The target is a SUKH-4 family immunity protein from an unclassified Streptomyces, possibly a single domain of it.

Target sequence: MARTVPGQEVHVRREARQAQGPPEACRSWLRVGYFPTAIAALNPADGRIYEFSHDGDGNPVLIHRNVESLVRSLIVLKKFCEEREENEDLDPQELRRRIEAFDDLPFAVERSEWNRMYEEIVDGIF

Starting minibinder sequence: GLLFILEVVNDGDDEKQEEKVPDVLKTIVKVLKKYASASDSFGVSIDLPNASEEKLEEYKKEIQEGVEIPKESANFEVADGKLNINISIK

Co-folded model of the target and the binder:
Amino acid sequence: MARTVPGQEVHVRREARQAQGPPEACRSWLRVGYFPTAIAALNPADGRIYEFSHDGDGNPVLIHRNVESLVRSLIVLKKFCEEREENEDLDPQELRRRIEAFDDLPFAVERSEWNRMYEEIVDGIF
Amino acid sequence: GLLFILEVVNDGDDEKQEEKVPDVLKTIVKVLKKYASASDSFGVSIDLPNASEEKLEEYKKEIQEGVEIPKESANFEVADGKLNINISIK
Repeated sequence: MARTVPGQEVHVRREARQAQGPPEACRSWLRVGYFPTAIAALNPADGRIYEFSHDGDGNPVLIHRNVESLVRSLIVLKKFCEEREENEDLDPQELRRRIEAFDDLPFAVERSEWNRMYEEIVDGIF
Repeated sequence: GLLFILEVVNDGDDEKQEEKVPDVLKTIVKVLKKYASASDSFGVSIDLPNASEEKLEEYKKEIQEGVEIPKESANFEVADGKLNINISIK
């Protein structure tokens, strides 16, 4: 949960890793990160990134085209948060637009962790 | 700056997952090098509990050879069964 970057970004933490892994059907997948309420894993067959919700039905949700998109998105989030600290009028939709410039998957599914983070930023609780 | 930690984890015996680890790590480092700002710091922690430290040293070597990054910008440490990569773009 705690991070060395301000708390406006995806948290990567062992709690999700240690509490559970990918479901049985996806055991060969490479876990690459942890969101607050989901695991991020790479499917080695297609190189894509999926999330598994802690309380979901075990179905993967496609959230990034590849690991490059995941890392770029995290960098965008960090920079957006830094800019927002200096410019409180920065439109939250700018975060979404910057990520969608290279990957439209993070925000495609309403319940994704990226949509959750976006809604928290809009509501002022992120 | 700030330290950003990503964690690559393989909890099982599945060697197929391990075959992907070097490529994933190289991609992470290349993306950080290309897109991170000069004042940023990022960390990647690789926790492969079934991999020997000798195997982790092989990953470290493969990543260092496959990604051209200045020595002052990256710290690669193998310790306690983990490979930690800390990137601070200068």

No binder here was made or tested; all structures and binding effects are computed predictions.

## Trial 1: positions 4 and 35

The binder was changed by swapping Phe4 to Tyr and Tyr35 to Val. Loop residue Phe4 had packed against target Leu74 and Lys78, and Tyr35, in the first helix, had touched target Arg72, Ile75 and Lys79. What followed for predicted binding was impairment. Tyr4 kept only target Leu74 and Val35 only target Ile75, so lost packing probably contributed.

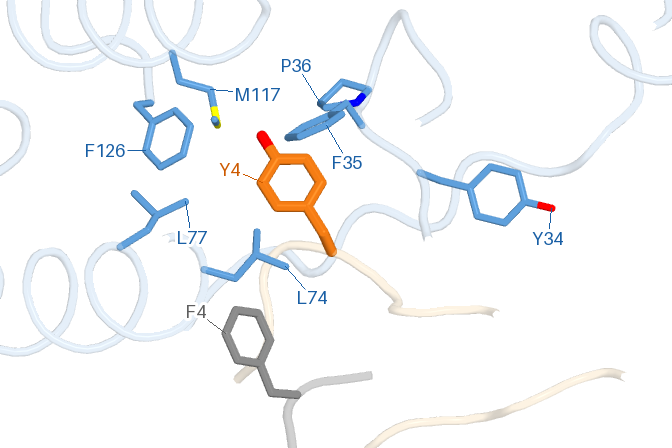
Phe4 to Tyr near target Phe35, Leu74 and Leu77, with the old side chain gray, the new one orange and target residues blue. The close-ups each come from a single predicted structure, whose polar contacts are dashed; the description keeps to bonds found in a majority of the models.

## Trial 2: positions 4 and 42

Phe4 went to Asn and Phe42 to Arg. Both rings had rested on target Lys78, with Phe42, in the second strand, also covering target Ile75. Affinity was estimated to be lower than that of the running best, still the starting design. The binder shifted, Asn4 had no stable contact, and Arg42 kept only target Lys78. Polar side chains likely suited this greasy helix face poorly.

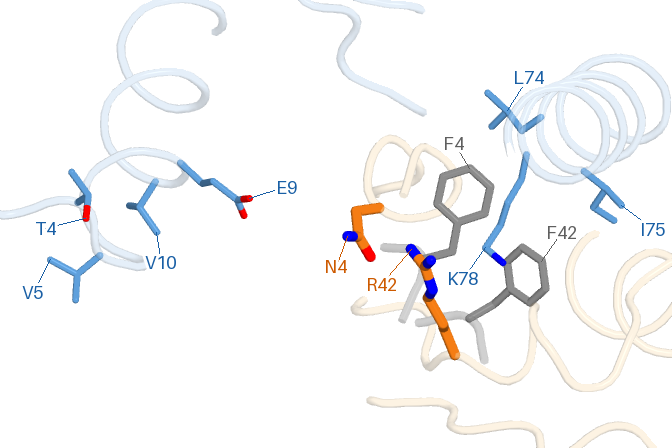
Phe4 to Asn and Phe42 to Arg near target Leu74, Ile75 and Lys78.

## Trial 3: positions 3 and 9

Leu3, which grazed target Thr4, became Pro, and Val9, whose backbone paired with target Arg31, became Ile. The mutant was predicted to be affinity-neutral and was not kept. Ile9 preserved the pairing, while in a shifted pose Pro3 nestled against target Pro36, Leu77, Met117 and Phe126. These contacts did not explain the lack of gain.

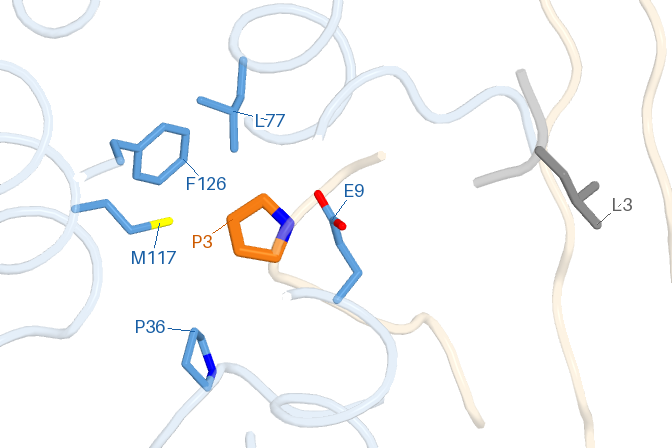
Leu3 to Pro near target Pro36, Leu77, Met117 and Phe126.

## Trial 4: positions 3 and 36

Leu3 to Pro was now combined with Ala36 to Ile, replacing a loop residue that only skimmed target Ile75 and Lys79. Predicted binding was enhanced, and this became the running best. The binder repositioned, with Pro3 in the same hydrophobic patch, Ile36 against target Ile75, and the backbone of Ile5 bonded to target Tyr34. Added nonpolar packing probably helped, though neither swap was tested alone.

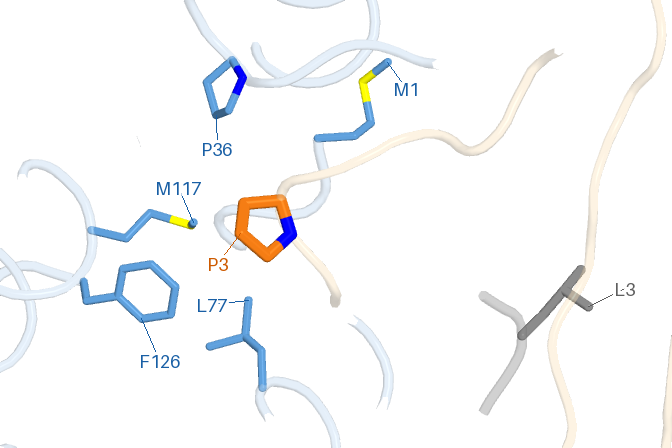
Leu3 to Pro beside target Pro36, Leu77, Met117 and Phe126.

## Trial 5: positions 6, 24, 28 and 42

The swaps were Leu6 to Val, Val24 to Tyr, Ile28 to Val and Phe42 to His. Leu6 had only brushed the target. Helix residue Val24 had touched target Leu30 and Val67, Ile28 target Val67 and Val71, and Phe42 target Leu74, Ile75 and Lys78. Estimated affinity fell far below the running best's. No reliable pose emerged, so a disrupted hydrophobic fit was only a guess.

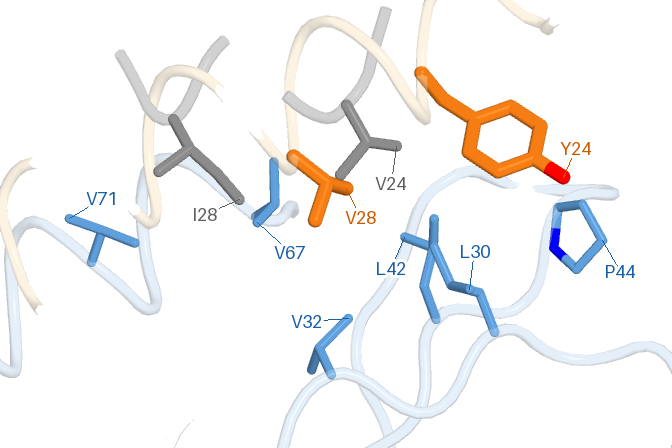
Val24 to Tyr and Ile28 to Val near target Leu30, Val67 and Val71.

## Trial 6: positions 10, 31 and 47

Asn10, lying on target Leu30, became Leu. Val31, against target Glu68, Val71 and Arg72, also became Leu, and the unengaged Asp47 became Glu. The prediction classed this mutant as strongly affinity-reducing. The pose moved: Glu47 made backbone bonds to target Val12 and Arg14, but the binder's first helix lost packing on target Leu30, Val67 and Glu68. That loss may have outweighed the new bonds.

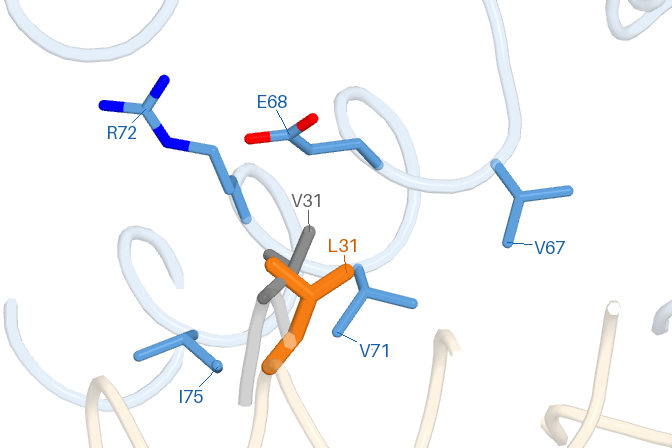
Val31 to Leu near target Glu68, Val71 and Arg72.

## Trial 7: positions 5, 17, 36 and 89

This trial swapped Ile5 to Gln, Gln17 to Lys, Ile36 to Ala and Ile89 to Val. Ile5 had packed on target Arg13 and Tyr34, helix residue Gln17 had hydrogen-bonded to the backbone of target Ser28 and Trp29, and Ile36 had covered target Ile75. Ile89 had no lasting contact. Modelled binding was impaired. Lys17 bonded to target Arg27's backbone instead, Gln5 lost target Arg13, and Ala36 hardly reached target Ile75. Thinner packing was a plausible cause.

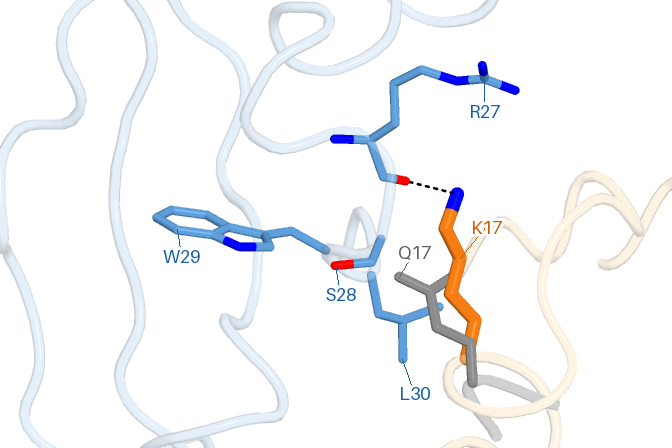
Gln17 to Lys near target Arg27, Ser28, Trp29 and Leu30.

## Trial 8: positions 17, 20 and 21

Along the first helix, Gln17 went to Leu, Lys20 to Leu and Val21 to Ala. Gln17 and Val21 had both touched target Leu30, and Lys20 target Pro44. Affinity was estimated to exceed the running best's, and all three swaps were carried forward. Leu17 gave up the hydrogen bonds but lay against target Ser28, Trp29, Leu30 and Pro44, while Leu20 and Ala21 also met target Leu30. A nonpolar cover seemed to suit that leucine.

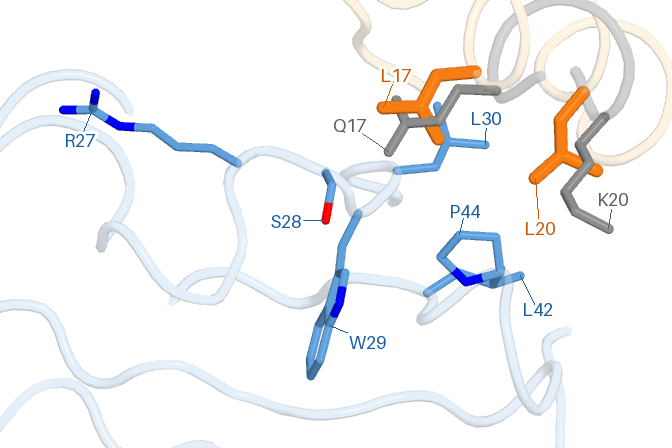
Gln17 to Leu and Lys20 to Leu near target Trp29, Leu30 and Pro44.

## Trial 9: positions 5 and 12

Ile5, on target Arg13 and Tyr34, became Gln, and Gly12, in a loop with no stable target contact, became Glu. The mutant was computed to be affinity-reducing. Gln5 kept its backbone bond to target Tyr34 but stopped packing on it, and Glu12 touched target Arg27. The contacts offered no clear explanation.

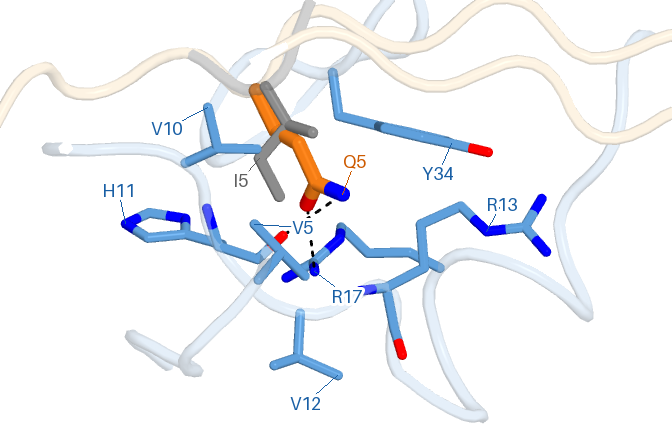
Ile5 to Gln near target Arg13 and Tyr34.

## Trial 10: positions 8, 17 and 24

The binder was changed by Val8 to Phe, Leu17 to Ile and Val24 to Arg, all at residues that had packed on target Leu30. Severe impairment of binding was predicted, and no trustworthy pose was found. Crowding or a buried charge may have been responsible. Like Tyr earlier, Arg was much larger than the valine at position 24.

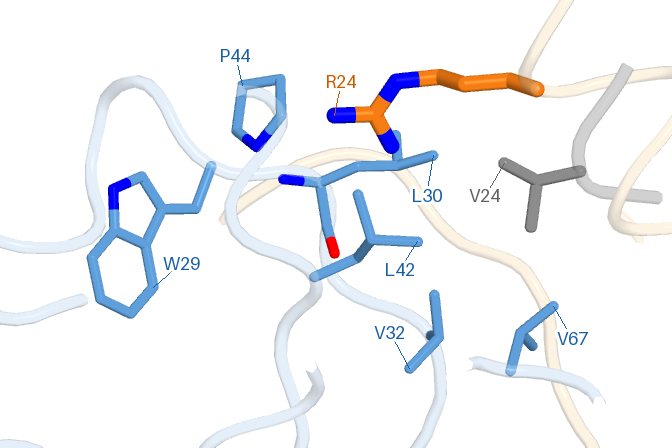
Val24 to Arg, laid onto the earlier pose, near target Leu30, Val32 and Val67.

## Trial 11: positions 12 and 31

Gly12, free of the target, went to Glu, and Val31, against target Glu68 and Val71, went to Thr. Estimated affinity was lower than the running best's. Thr31 kept both neighbours, and Glu12 only grazed target Arg27. A hydroxyl beside target Val71 may have been costly, or the loop may have needed glycine's flexibility, which would also fit Trial 9.

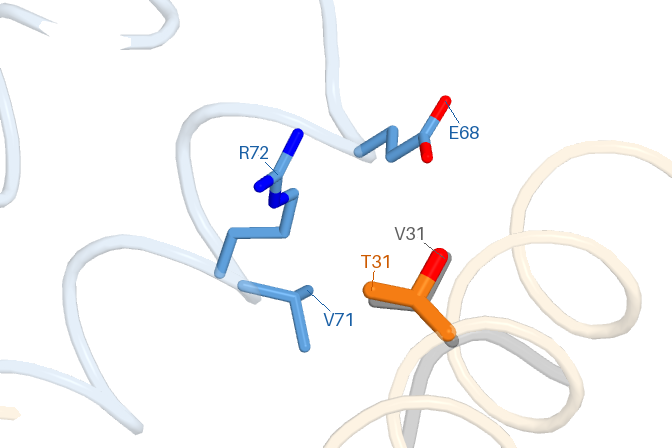
Val31 to Thr near target Glu68, Val71 and Arg72.

## Trial 12: positions 2, 4, 17 and 82

The swaps were Leu2 to Phe, Phe4 to Ile, Leu17 to Asn and Lys82 to Pro. Leu2 had touched target Leu74, Leu77 and Lys78, and Phe4 had by now filled a pocket of target Gly33, Tyr34, Phe35, Ala40, Leu70 and Leu74. Leu17 had covered target Leu30, and Lys82 had sat near target Arg13 and Arg17. The mutant was predicted to be strongly affinity-reducing. The binder shifted, Ile4 kept only Leu74 of that pocket, and Asn17 left target Leu30. Both losses probably mattered.

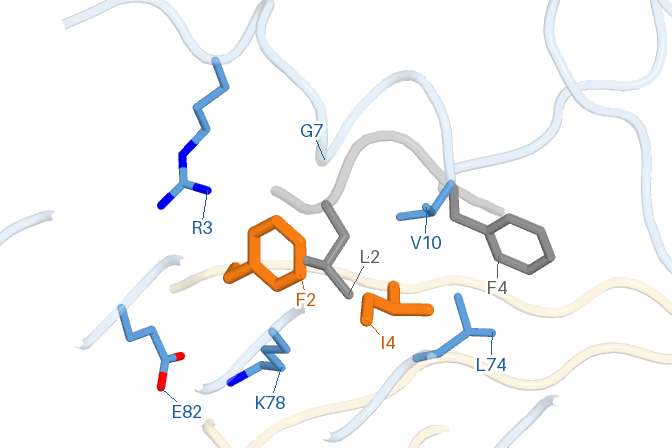
Phe4 to Ile and Leu2 to Phe near target Leu74 and Lys78.

## Trial 13: positions 5, 7 and 35

Ile5 became Met, Glu7 became Tyr and Tyr35 became Asp. Ile5 had packed on target Arg13 and Tyr34, its strand neighbour Glu7 had formed a salt bridge with target Arg13, and Tyr35 had leaned on target Arg72. Modelled binding was greatly impaired. The backbone pairing survived and Asp35 gained a salt bridge to target Arg72, but both contacts with target Arg13 vanished, perhaps explaining part of the drop.

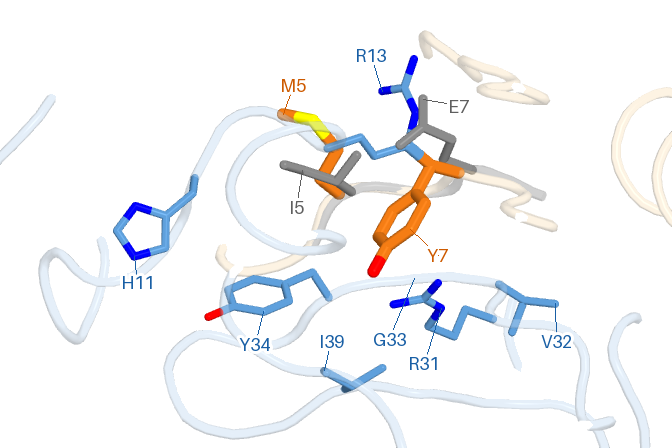
Glu7 to Tyr and Ile5 to Met near target Arg13 and Tyr34.

## Trial 14: positions 4, 17, 41 and 42

Phe4 went to Trp, Leu17 to Ile, Ser41 to Glu and Phe42 to Met. Phe4 had occupied its pocket, Leu17 had spanned target Ser28 to Leu30, Ser41 had skimmed target Lys78, and Phe42 had covered target Leu74, Ile75 and Lys78. Affinity was estimated to be far below the running best's. Met42 kept those partners, but Ile17 lost target Trp29, and Trp4 touched only target Phe35, Leu74 and Met117. Its ring may have fitted the pocket poorly.

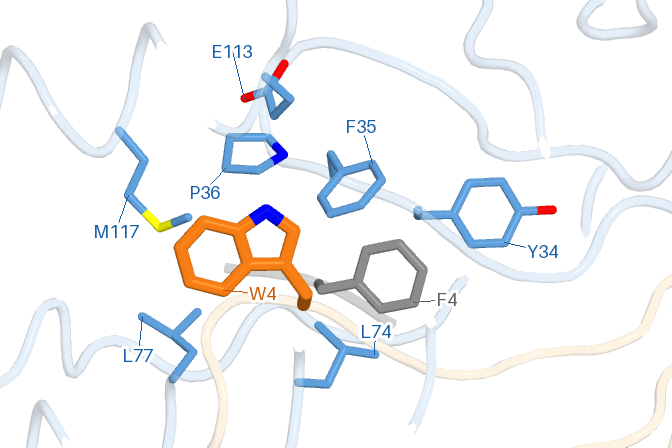
Phe4 to Trp near target Phe35, Leu74 and Met117.

## Trial 15: positions 2, 5, 35 and 36

This trial swapped Leu2 to Phe, Ile5 to Gln, Tyr35 to Asn and Ile36 to Met. Leu2 had rested on target Leu74, Leu77 and Lys78, Ile5 on target Arg13 and Tyr34, and Tyr35 on target Arg72, while Ile36 now scarcely reached target Ile75. Predicted to be affinity-enhancing, the mutant became the running best. Phe2 kept the same partners, Gln5 hydrogen-bonded to target Arg14, Asn35 made little contact, and Met36 packed on target Ile75. The new bond and restored packing may have helped, but Phe2 and Gln5 had also appeared in losing variants, so credit belonged to the combination.

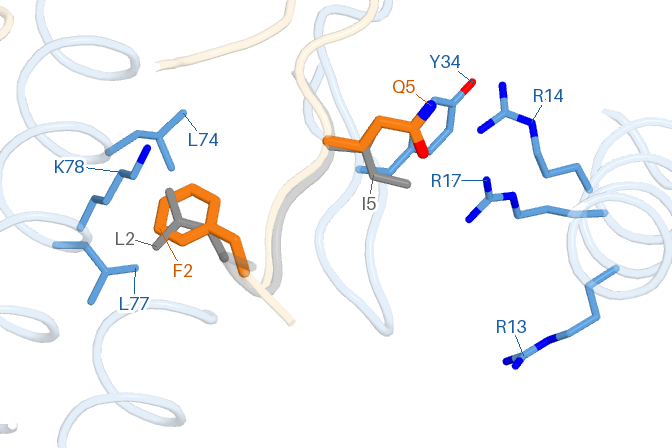
Ile5 to Gln and Leu2 to Phe near target Arg14, Tyr34, Leu74 and Leu77.

## Trial 16: positions 3 and 4

Pro3, against target Pro36, Leu77, Met117 and Phe126, became Thr, and the pocket-filling Phe4 became Val. What followed for predicted binding was severe impairment. The pose shifted, Thr3 left its patch, Val4 kept only target Leu74, and binder Gln5 and Glu7 lost their backbone bonds to the target. The loop had apparently anchored the adjoining strand.

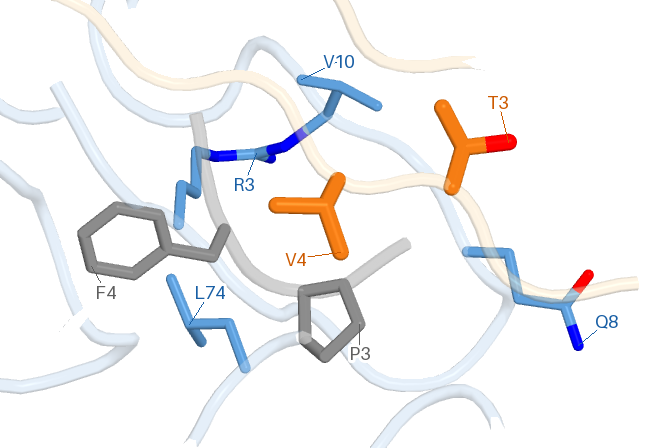
Phe4 to Val and Pro3 to Thr near target Gln8 and Leu74.

## What the target wants

The overall best came from Trial 15, carried the swaps of Trials 4 and 8 as well, and was predicted to bind far better than the start.

Final sequence: GFPFQLEVVNDGDDEKLEELAPDVLKTIVKVLKKNMSASDSFGVSIDLPNASEEKLEEYKKEIQEGVEIPKESANFEVADGKLNINISIK

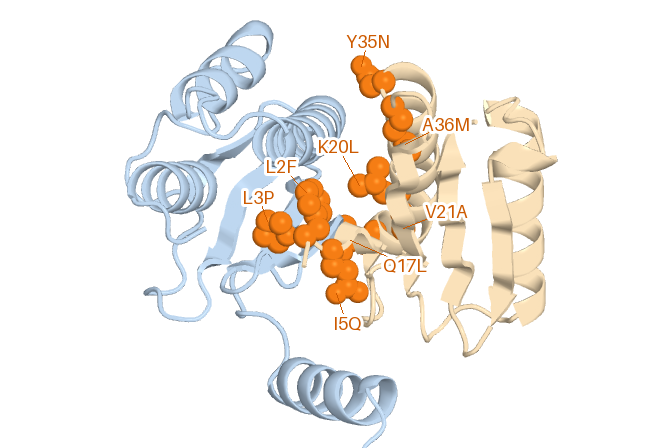
The final complex, with the target pale blue, the binder pale orange and side chains that differ from the start as orange spheres.

The predictions favored a hydrophobic anchor at binder positions 2 to 4: Phe or Leu on target Leu74 and Leu77, Pro against target Pro36 and Phe126, and Phe in the pocket by target Phe35. Next came a strand, binder residues 5 to 9, pairing its backbone with target Arg31 to Tyr34.

They also favored nonpolar side chains around target Leu30 (binder Val8, Leu17, Leu20, Ala21 and Val24) and along the target helix bearing Val67, Val71 and Ile75 (binder Ile28, Val31, Leu32, Met36 and Phe42).

Replacing binder Phe4 or Phe42, enlarging Val24, putting Glu at 12, or putting polar residues at 17 or 31 in the later designs always accompanied weaker predicted binding, though never as lone swaps.